Designing a minibinder against Thermoanaerobaculum chorismate lyase

The surface this binder covers on chorismate lyase from Thermoanaerobaculum is largely nonpolar. On one side, strands and loops present phenylalanine, valine, alanine and proline. On the other, helical segments set a tryptophan and a leucine among prolines and small residues.

The target sequence, which may be one domain of the protein, is: MKTMIELSPSRASWPREFSADRPLMDIVASRFGQPPRFQVVSQRFLAVAGTSPTVERLSCYLVSGKPVSLHLVRFHPGALPPWFAGSFLAGERLGALLEGQGWPRQQLAVSFFPEASGLLAHLPWESLGFSAFPAWVRRFWVGEGGQRAVRVWEILPWSLWLPSALGGAQ

The starting minibinder, 67 residues long, is: MKETKEEKKEIAEATLEYVKIVIRALPYASPNQRRKLIKQMYETVENYPMSEEAREKIKKLIKEAEK

Predicted starting complex, target first:
């Protein structure tokens, strides 16, 4: 008689491309076999006493009409070139603005989030109609001249991004 | 939720700074982007708690930038 062993995911099992300085749009297109559609979910100005004005944007990629990733971006628009800040605020995809700029994804880290925590806990996950957690989260900064001007979280729902389904082998 | 007088003043100052930054971006914007940015500035000024005096001063700046 054999006991069935259920394997849990771990931080060490995420796809290597999550750790690469590579645009999420390319990672999504490779995973799902087609380019995603970009959609801004919300964008708000955060007026916090004693700090510079901060803009927060939540966006997603859709494949075949279904969300496959969520992206939280926070930045002070005065820390960016006016054309960059303006295009972003008007709804442009961050990845599109970064093309050709040569700004590396600084301090890129990937972590497993079993639930929304920290800054992510305050987002209206239930109203999105989308179960984002548990997830792998890519976090990094971008900015001109190596500045940490824009903080980025790319949320990759675990059930959609499991590494094992297509190949199995290491 | 219910902002004090000092909090309203700080929110108005942050909103003014934000509006000035967006105004500096307008010359680089396409006509469609420009319309979106102007709309966003007015919505922000209308939706955040501040004195009516501060609100009208900021709206005047936006209106001047529309020219």
């Amino acid at each position: 008689m054999k006991t069935m062993i259920e394997l849990s995911p771990s931080r060490a099992s995420w796809p290597r491309e999550f750790s690469a300085d590579r645009p999420l749009m390319d990672i999504v297109a490779s995973r799902f076999g087609q380019p995603p559609r970009f959609q801004v979910v919300s964008q708000r100005f955060l007026a916090v006493a004693g700090t510079s004005p901060t803009v927060e944007r939540l966006s997603c990629y859709l494949v075949s009409g279904k969300p496959v990733s969520l992206h939280l971006v926070r930045f002070h628009p005065g820390a960016l070139p006016p054309w960059f800040a303006g295009s972003f605020l008007a709804g442009e995809r961050l990845g599109a603005l970064l093309e050709g700029q040569g700004w590396p994804r600084q301090q890129l880290a990937v972590s497993f989030f079993p639930e929304a925590s920290g800054l992510l806990a305050h987002l209206p996950w239930e109203s999105l109609g989308f179960s984002a957690f548990p997830a792998w989260v890519r976090r990094f900064w971008v900015g001109e001249g190596g500045q940490r001007a824009v903080r980025v979280w790319e949320i990759l729902p675990w059930s959609l991004w499991l590494p094992s389904a297509l190949g199995g082998a290491q | 939720m219910k902002e004090t007088k000092e909090e309203k003043k700080e929110i108005a100052e942050a909103t003014l700074e934000y509006v000035k930054i967006v105004i500096r971006a307008l010359p680089y914007a396409s006509p469609n982007q420009r319309r979106k940015l102007i709309k966003q500035m007015y919505e922000t000024v209308e939706n955040y708690p501040m004195s009516e005096e501060a609100r009208e001063k900021i709206k005047k700046l936006i209106k001047e930038a529309e020219k």

All the structures and binding outcomes that follow come from computation, and none from measurement.

In the starting model, the binder's first helix reaches from target Ala49 past Pro53 to Pro82 and Trp83, while its second helix meets target Phe45, Gly86, Leu89 and Ala90. Each mutant is made from the current lead, meaning the best design so far, and is compared with it.

What does L37A do to binding? It is predicted to impair binding severely. Binder Leu37, in the second helix, rests against target Gly86, Leu89 and Ala90. With alanine there, the model finds no reliable bound arrangement, so no new contacts can be read. A lone methyl group is probably too short to cover this nonpolar patch. The starting design remains the current lead.

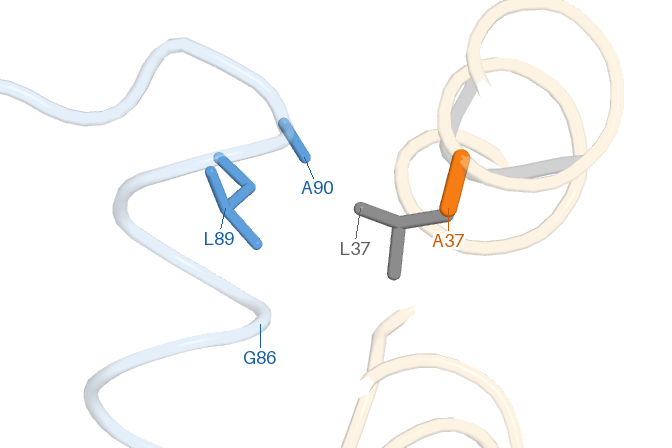
L37A is overlaid on the earlier design's pose, with the old side chain in gray, the new one in orange, and target Gly86, Leu89 and Ala90 in blue. These views use one predicted model apiece and draw its polar contacts as dashes; some don't hold up in repeat predictions, and the text doesn't count them.

Is Y18R harmful or helpful to the complex? Very harmful, the prediction says. Binder Tyr18, in the first helix, lies against the target strand residues Phe45 and Val55, whereas the arginine mutant cannot be placed with confidence. A flexible, charged side chain is likely a poor replacement for an aromatic ring on such a greasy surface. Tyrosine stays.

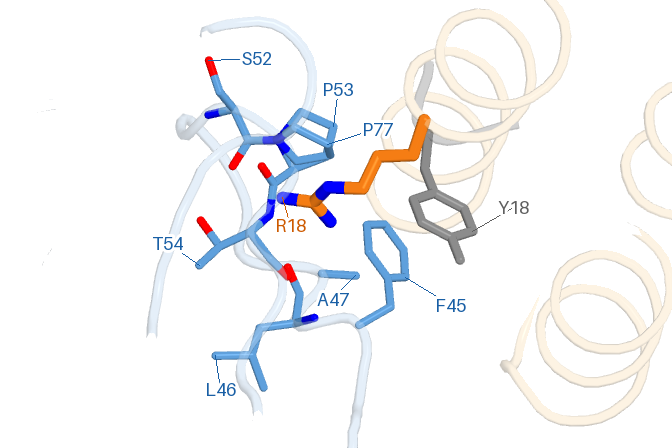
Y18R is overlaid on the earlier design's pose, near target residues including Phe45, Pro53 and Pro77.

If we swap in A29M, does the binder hold onto the target any differently? Yes, it is predicted to hold on better. Ala29, in a binder loop, has no consistent contact with the target, but methionine reaches target Trp83, Gly86 and Ser87. Its long, flexible, nonpolar side chain seems to fill space that alanine leaves empty. This mutant becomes the current lead.

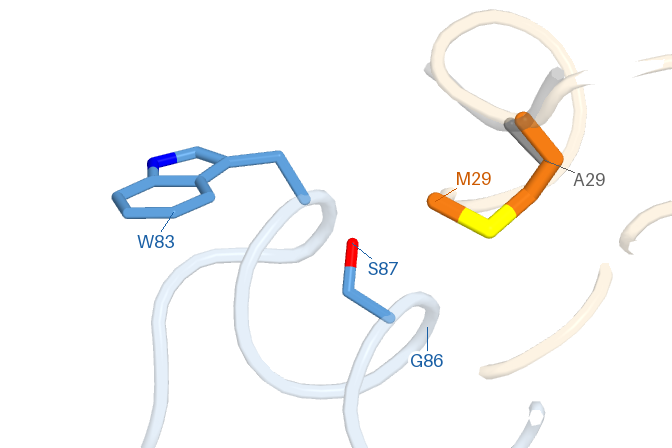
A29M is shown with target Trp83, Gly86 and Ser87.

How does A25S affect binding? It leaves predicted binding about the same. Alanine and serine both meet target Pro82 from the first helix, suggesting that either small side chain fits. Elsewhere, binder Glu7 loses its contact with target Ala49. The substitution is not carried forward.

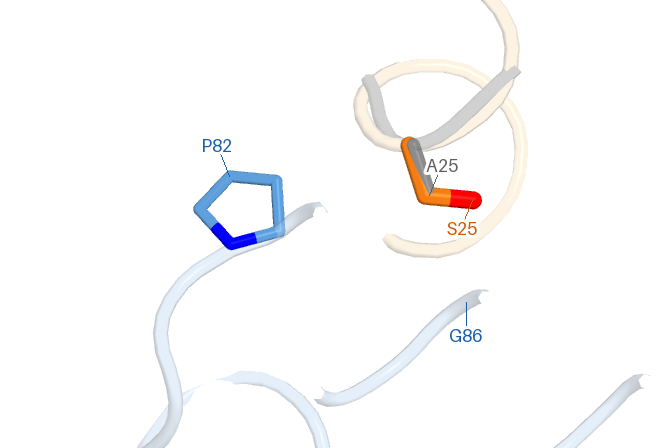
A25S is shown with target Pro82 and Gly86.

Does Q40L help or harm the complex? Neither; it is roughly neutral in the model. Binder Gln40, in the second helix, forms a hydrogen bond to the backbone of target Leu89. Leucine makes a nonpolar contact with that residue instead, and binder Tyr18 gains a contact with target Pro77. The new packing may offset the lost bond. The current lead keeps glutamine.

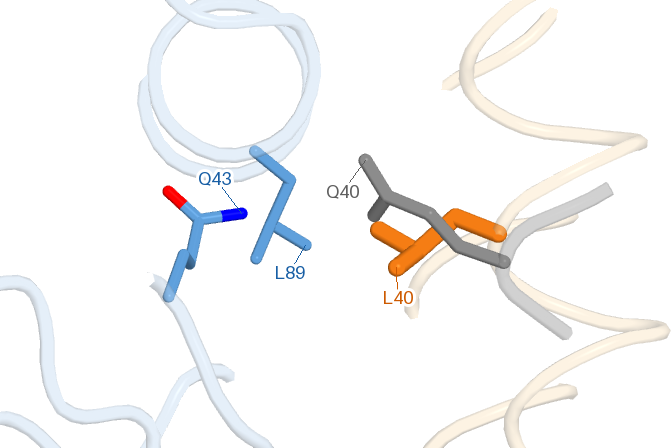
Q40L appears beside target Gln43 and Leu89.

Does the binder's grip change with Q40E? Yes, its predicted grip is much weaker. The hydrogen bond to target Leu89 disappears and glutamate only grazes that residue, although binder Tyr18 now reaches it. Glutamate resembles glutamine in shape but lacks the amide hydrogen bond donor, and its negative charge may sit badly near a backbone carbonyl. The substitution is dropped.

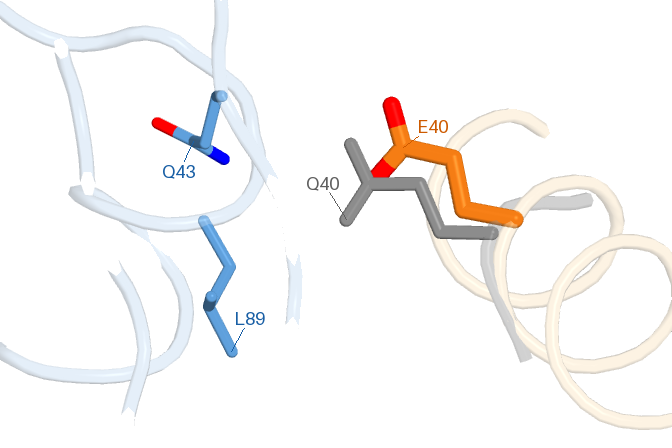
Q40E appears beside target Gln43 and Leu89.

What does Q40Y do to binding? It impairs modelled binding, so glutamine stays. Tyrosine also gives up the backbone hydrogen bond and makes only glancing contact with target Leu89. Taken together, the mutants at binder position 40 suggest that close engagement with Leu89 is what counts, whether through glutamine's hydrogen bond or leucine's packing.

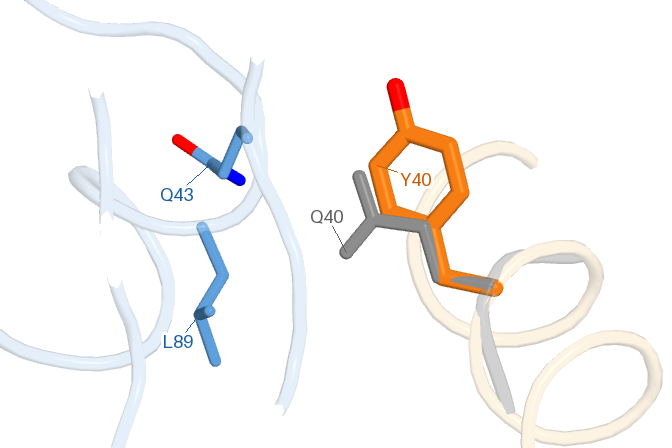
Q40Y appears beside target Gln43 and Leu89.

Is L37F helpful or harmful to the complex? It is predicted to be very harmful. Leucine's fit against target Gly86, Leu89 and Ala90 gives way to a complex with no dependable geometry. Phenylalanine is also nonpolar, so the likely difficulty is the size and shape of its rigid ring. The current lead is unchanged.

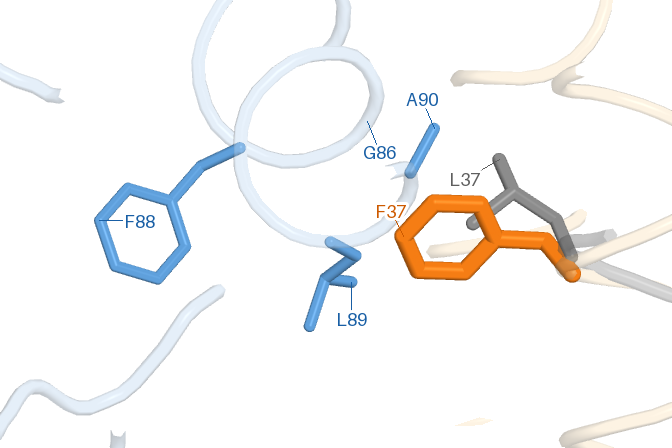
L37F is overlaid on the earlier design's pose, with target Gly86, Phe88, Leu89 and Ala90.

With Y28T in place, does the binder hold on any differently? Yes, it is expected to hold on less well. Binder Tyr28, at the end of the first helix, contacts target Pro82 and Trp83, while threonine keeps only Trp83. Aromatic rings often stack well against proline, and threonine is probably too short to span both residues. Tyrosine is retained.

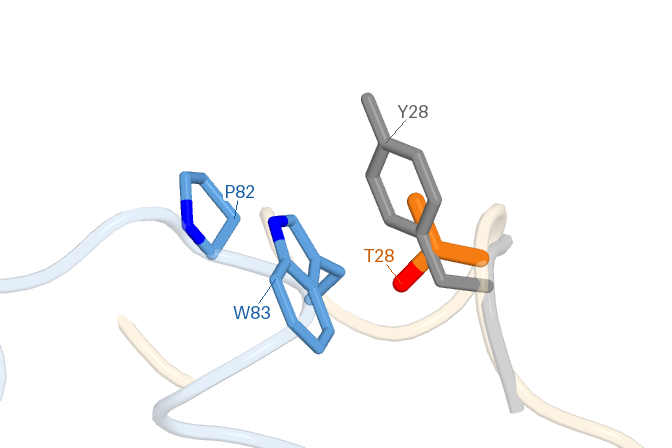
Y28T is shown with target Pro82 and Trp83.

What effect does E17M have on binding? Computed binding is essentially unchanged. In the current lead, Glu17 of the first helix touches target Pro53 and forms a hydrogen bond to His76. Methionine loses that bond but lies along target Pro53, His76 and Pro77. Binder Ala14 also settles against Pro53, and binder Tyr18 against target Leu89. Extra contacts need not make a better design, and glutamate stays.

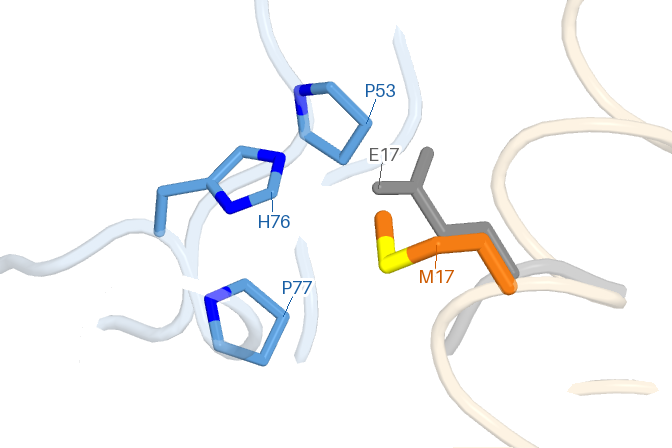
E17M is shown with target Pro53, His76 and Pro77.

Does A14L harm or help the complex? It helps, according to the prediction. Binder Ala14, in the first helix, only brushes target Phe45, Thr51 and Pro53. Leucine nestles against Ala47, Val48 and Pro53 in the target's loop, plausibly burying nonpolar surface that alanine cannot cover. The gain comes despite a lost contact between binder Glu7 and target Ala49. The current lead is now A14L/A29M.

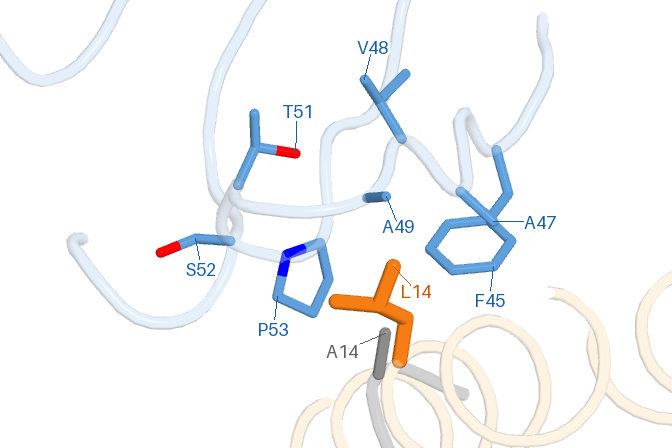
A14L is shown among target residues including Phe45, Ala47, Val48 and Pro53.

If we swap in S30T, does the binder's hold change? Not really; the predicted hold is much as before. Neither serine nor threonine makes lasting contact with the target from this binder loop position, which may explain the indifference. Neighboring binder Met29 loses its contact with target Trp83 at no clear cost. The substitution is not kept.

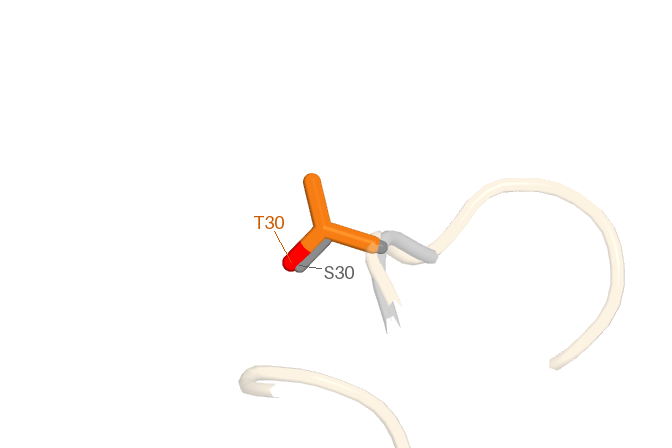
S30T is shown with no target residue near enough to be drawn.

What does E10K do to binding? It makes little predicted difference. Binder Glu10, in the first helix, touches target Ala49 and forms a hydrogen bond to the backbone of Gly50, whereas lysine has no stable partner on the target. Since even a charge reversal is tolerated, these interactions probably contribute little. The current lead keeps glutamate.

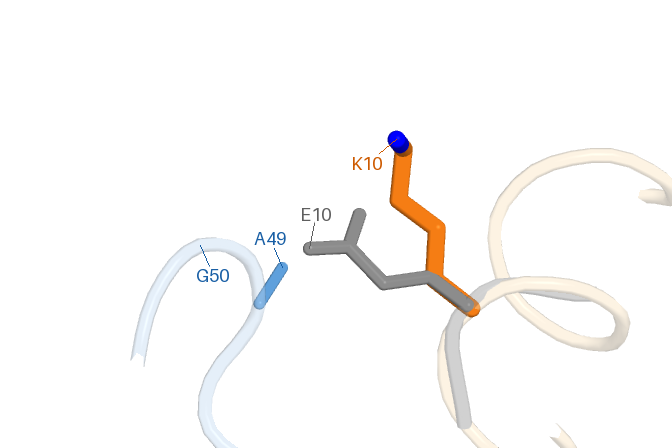
E10K appears beside target Ala49 and Gly50.

Is L37S harmful or helpful to the complex? Strongly harmful in the model. Where leucine covers target Gly86, Leu89 and Ala90, serine leaves the binder without a trustworthy placement. Being both short and polar, it presumably cannot supply the nonpolar cover this patch needs. Leucine stays.

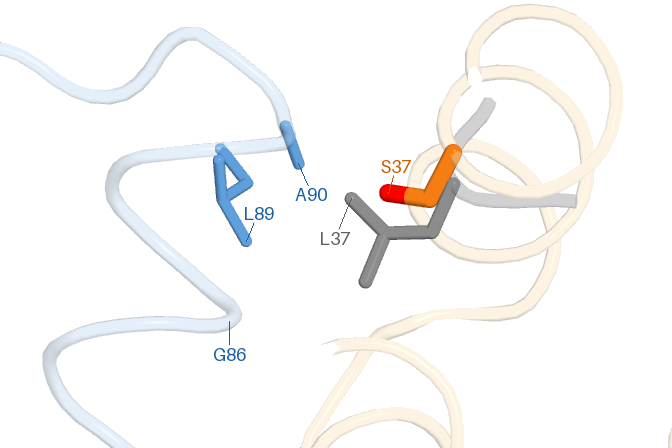
L37S is shown with target Gly86, Leu89 and Ala90.

Does the binder hold on differently with E17D? Not appreciably, by prediction. In the current lead, binder Glu17 rests against target Pro53, which the shorter aspartate scarcely reaches. Along with the methionine mutant, this suggests that the extent of contact here matters little. The substitution is not adopted.

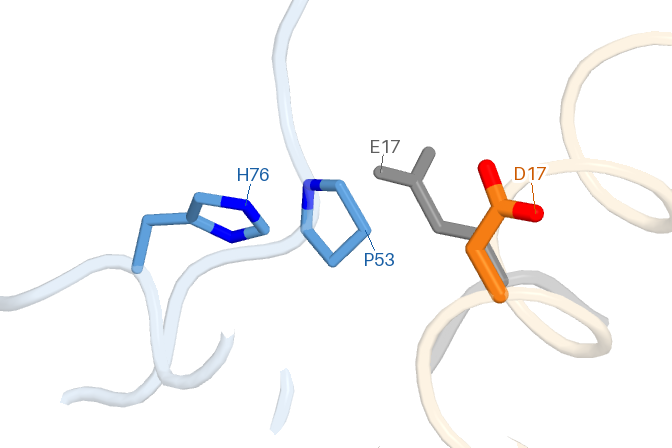
E17D appears beside target Pro53 and His76.

What does L37F do to binding when added to A14L/A29M? It greatly impairs predicted binding and is set aside. This time the model does place the binder, with phenylalanine touching target Leu89 but losing Gly86 and Ala90. Binder Ile11, Ala25 and Met29 lose contact with target Ala47, Pro82 and Trp83, respectively, while binder Thr15 gains target Phe45. Such scattered changes suggest that the ring shifts the binder's whole seating.

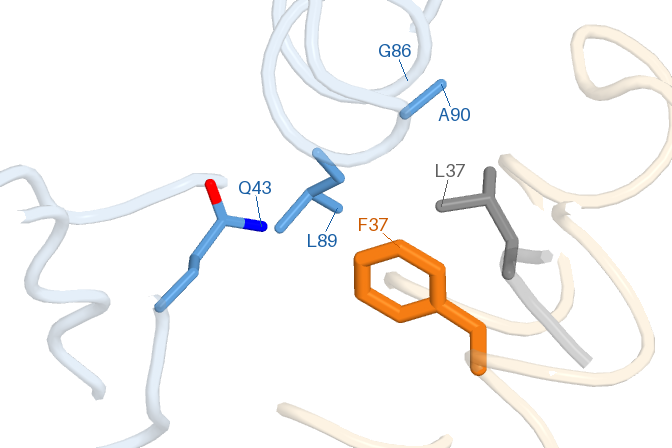
L37F is shown with target Gln43, Gly86, Leu89 and Ala90.

Does L37W help or harm the complex? It is computed to do serious harm. Leucine's contacts with target Gly86, Leu89 and Ala90 are replaced by no convincing bound arrangement. Tryptophan is bulkier still than phenylalanine and probably cannot fit between the binder's helix and the target's. The current lead stands.

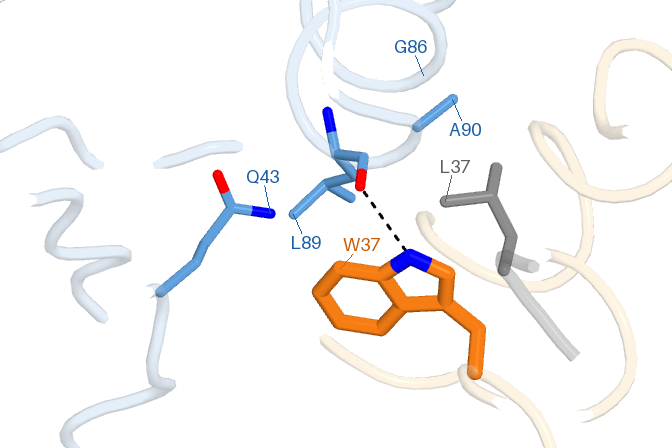
L37W is shown with target Gln43, Gly86, Leu89 and Ala90.

The best design overall is A14L/A29M, which has a confidently modelled interface and is predicted to bind far better than the starting design.

Its sequence is: MKETKEEKKEIAELTLEYVKIVIRALPYMSPNQRRKLIKQMYETVENYPMSEEAREKIKKLIKEAEK

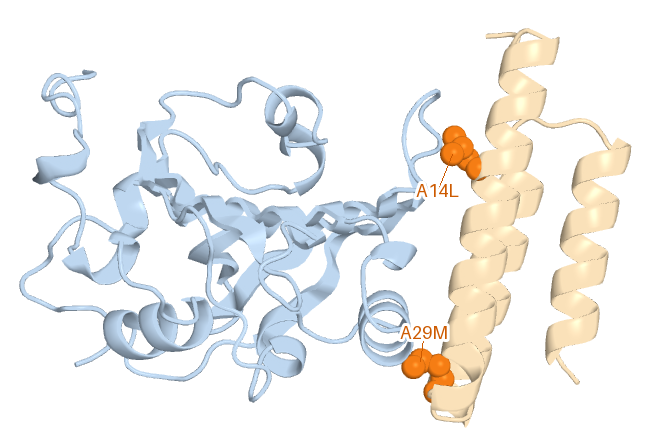
The whole final complex shows the target in pale blue and the binder in pale orange, with the A14L/A29M side chains as orange spheres.

The predictions favor a binder that covers this target with well-fitted nonpolar side chains. Binder position 37 calls for leucine against target Gly86, Leu89 and Ala90. Tyrosine suits position 18, against target Phe45 and Val55, and position 28, against target Pro82 and Trp83. The predicted gains come from extending alanines that fall short of the surface: leucine at 14 reaches the target loop around Ala47 and Pro53, and methionine at 29 reaches target Trp83, Gly86 and Ser87. Position 40 does best with glutamine or leucine in close contact with target Leu89.

Binder positions 10, 17, 25 and 30 tolerate the substitutions tried, without benefit. Binder Ile11, Ile21, Gln33, Thr44 and Tyr48 also line the interface, but their importance is untested. The predictions argue against small or aromatic residues at 37, arginine at 18, threonine at 28, and glutamate or tyrosine at 40.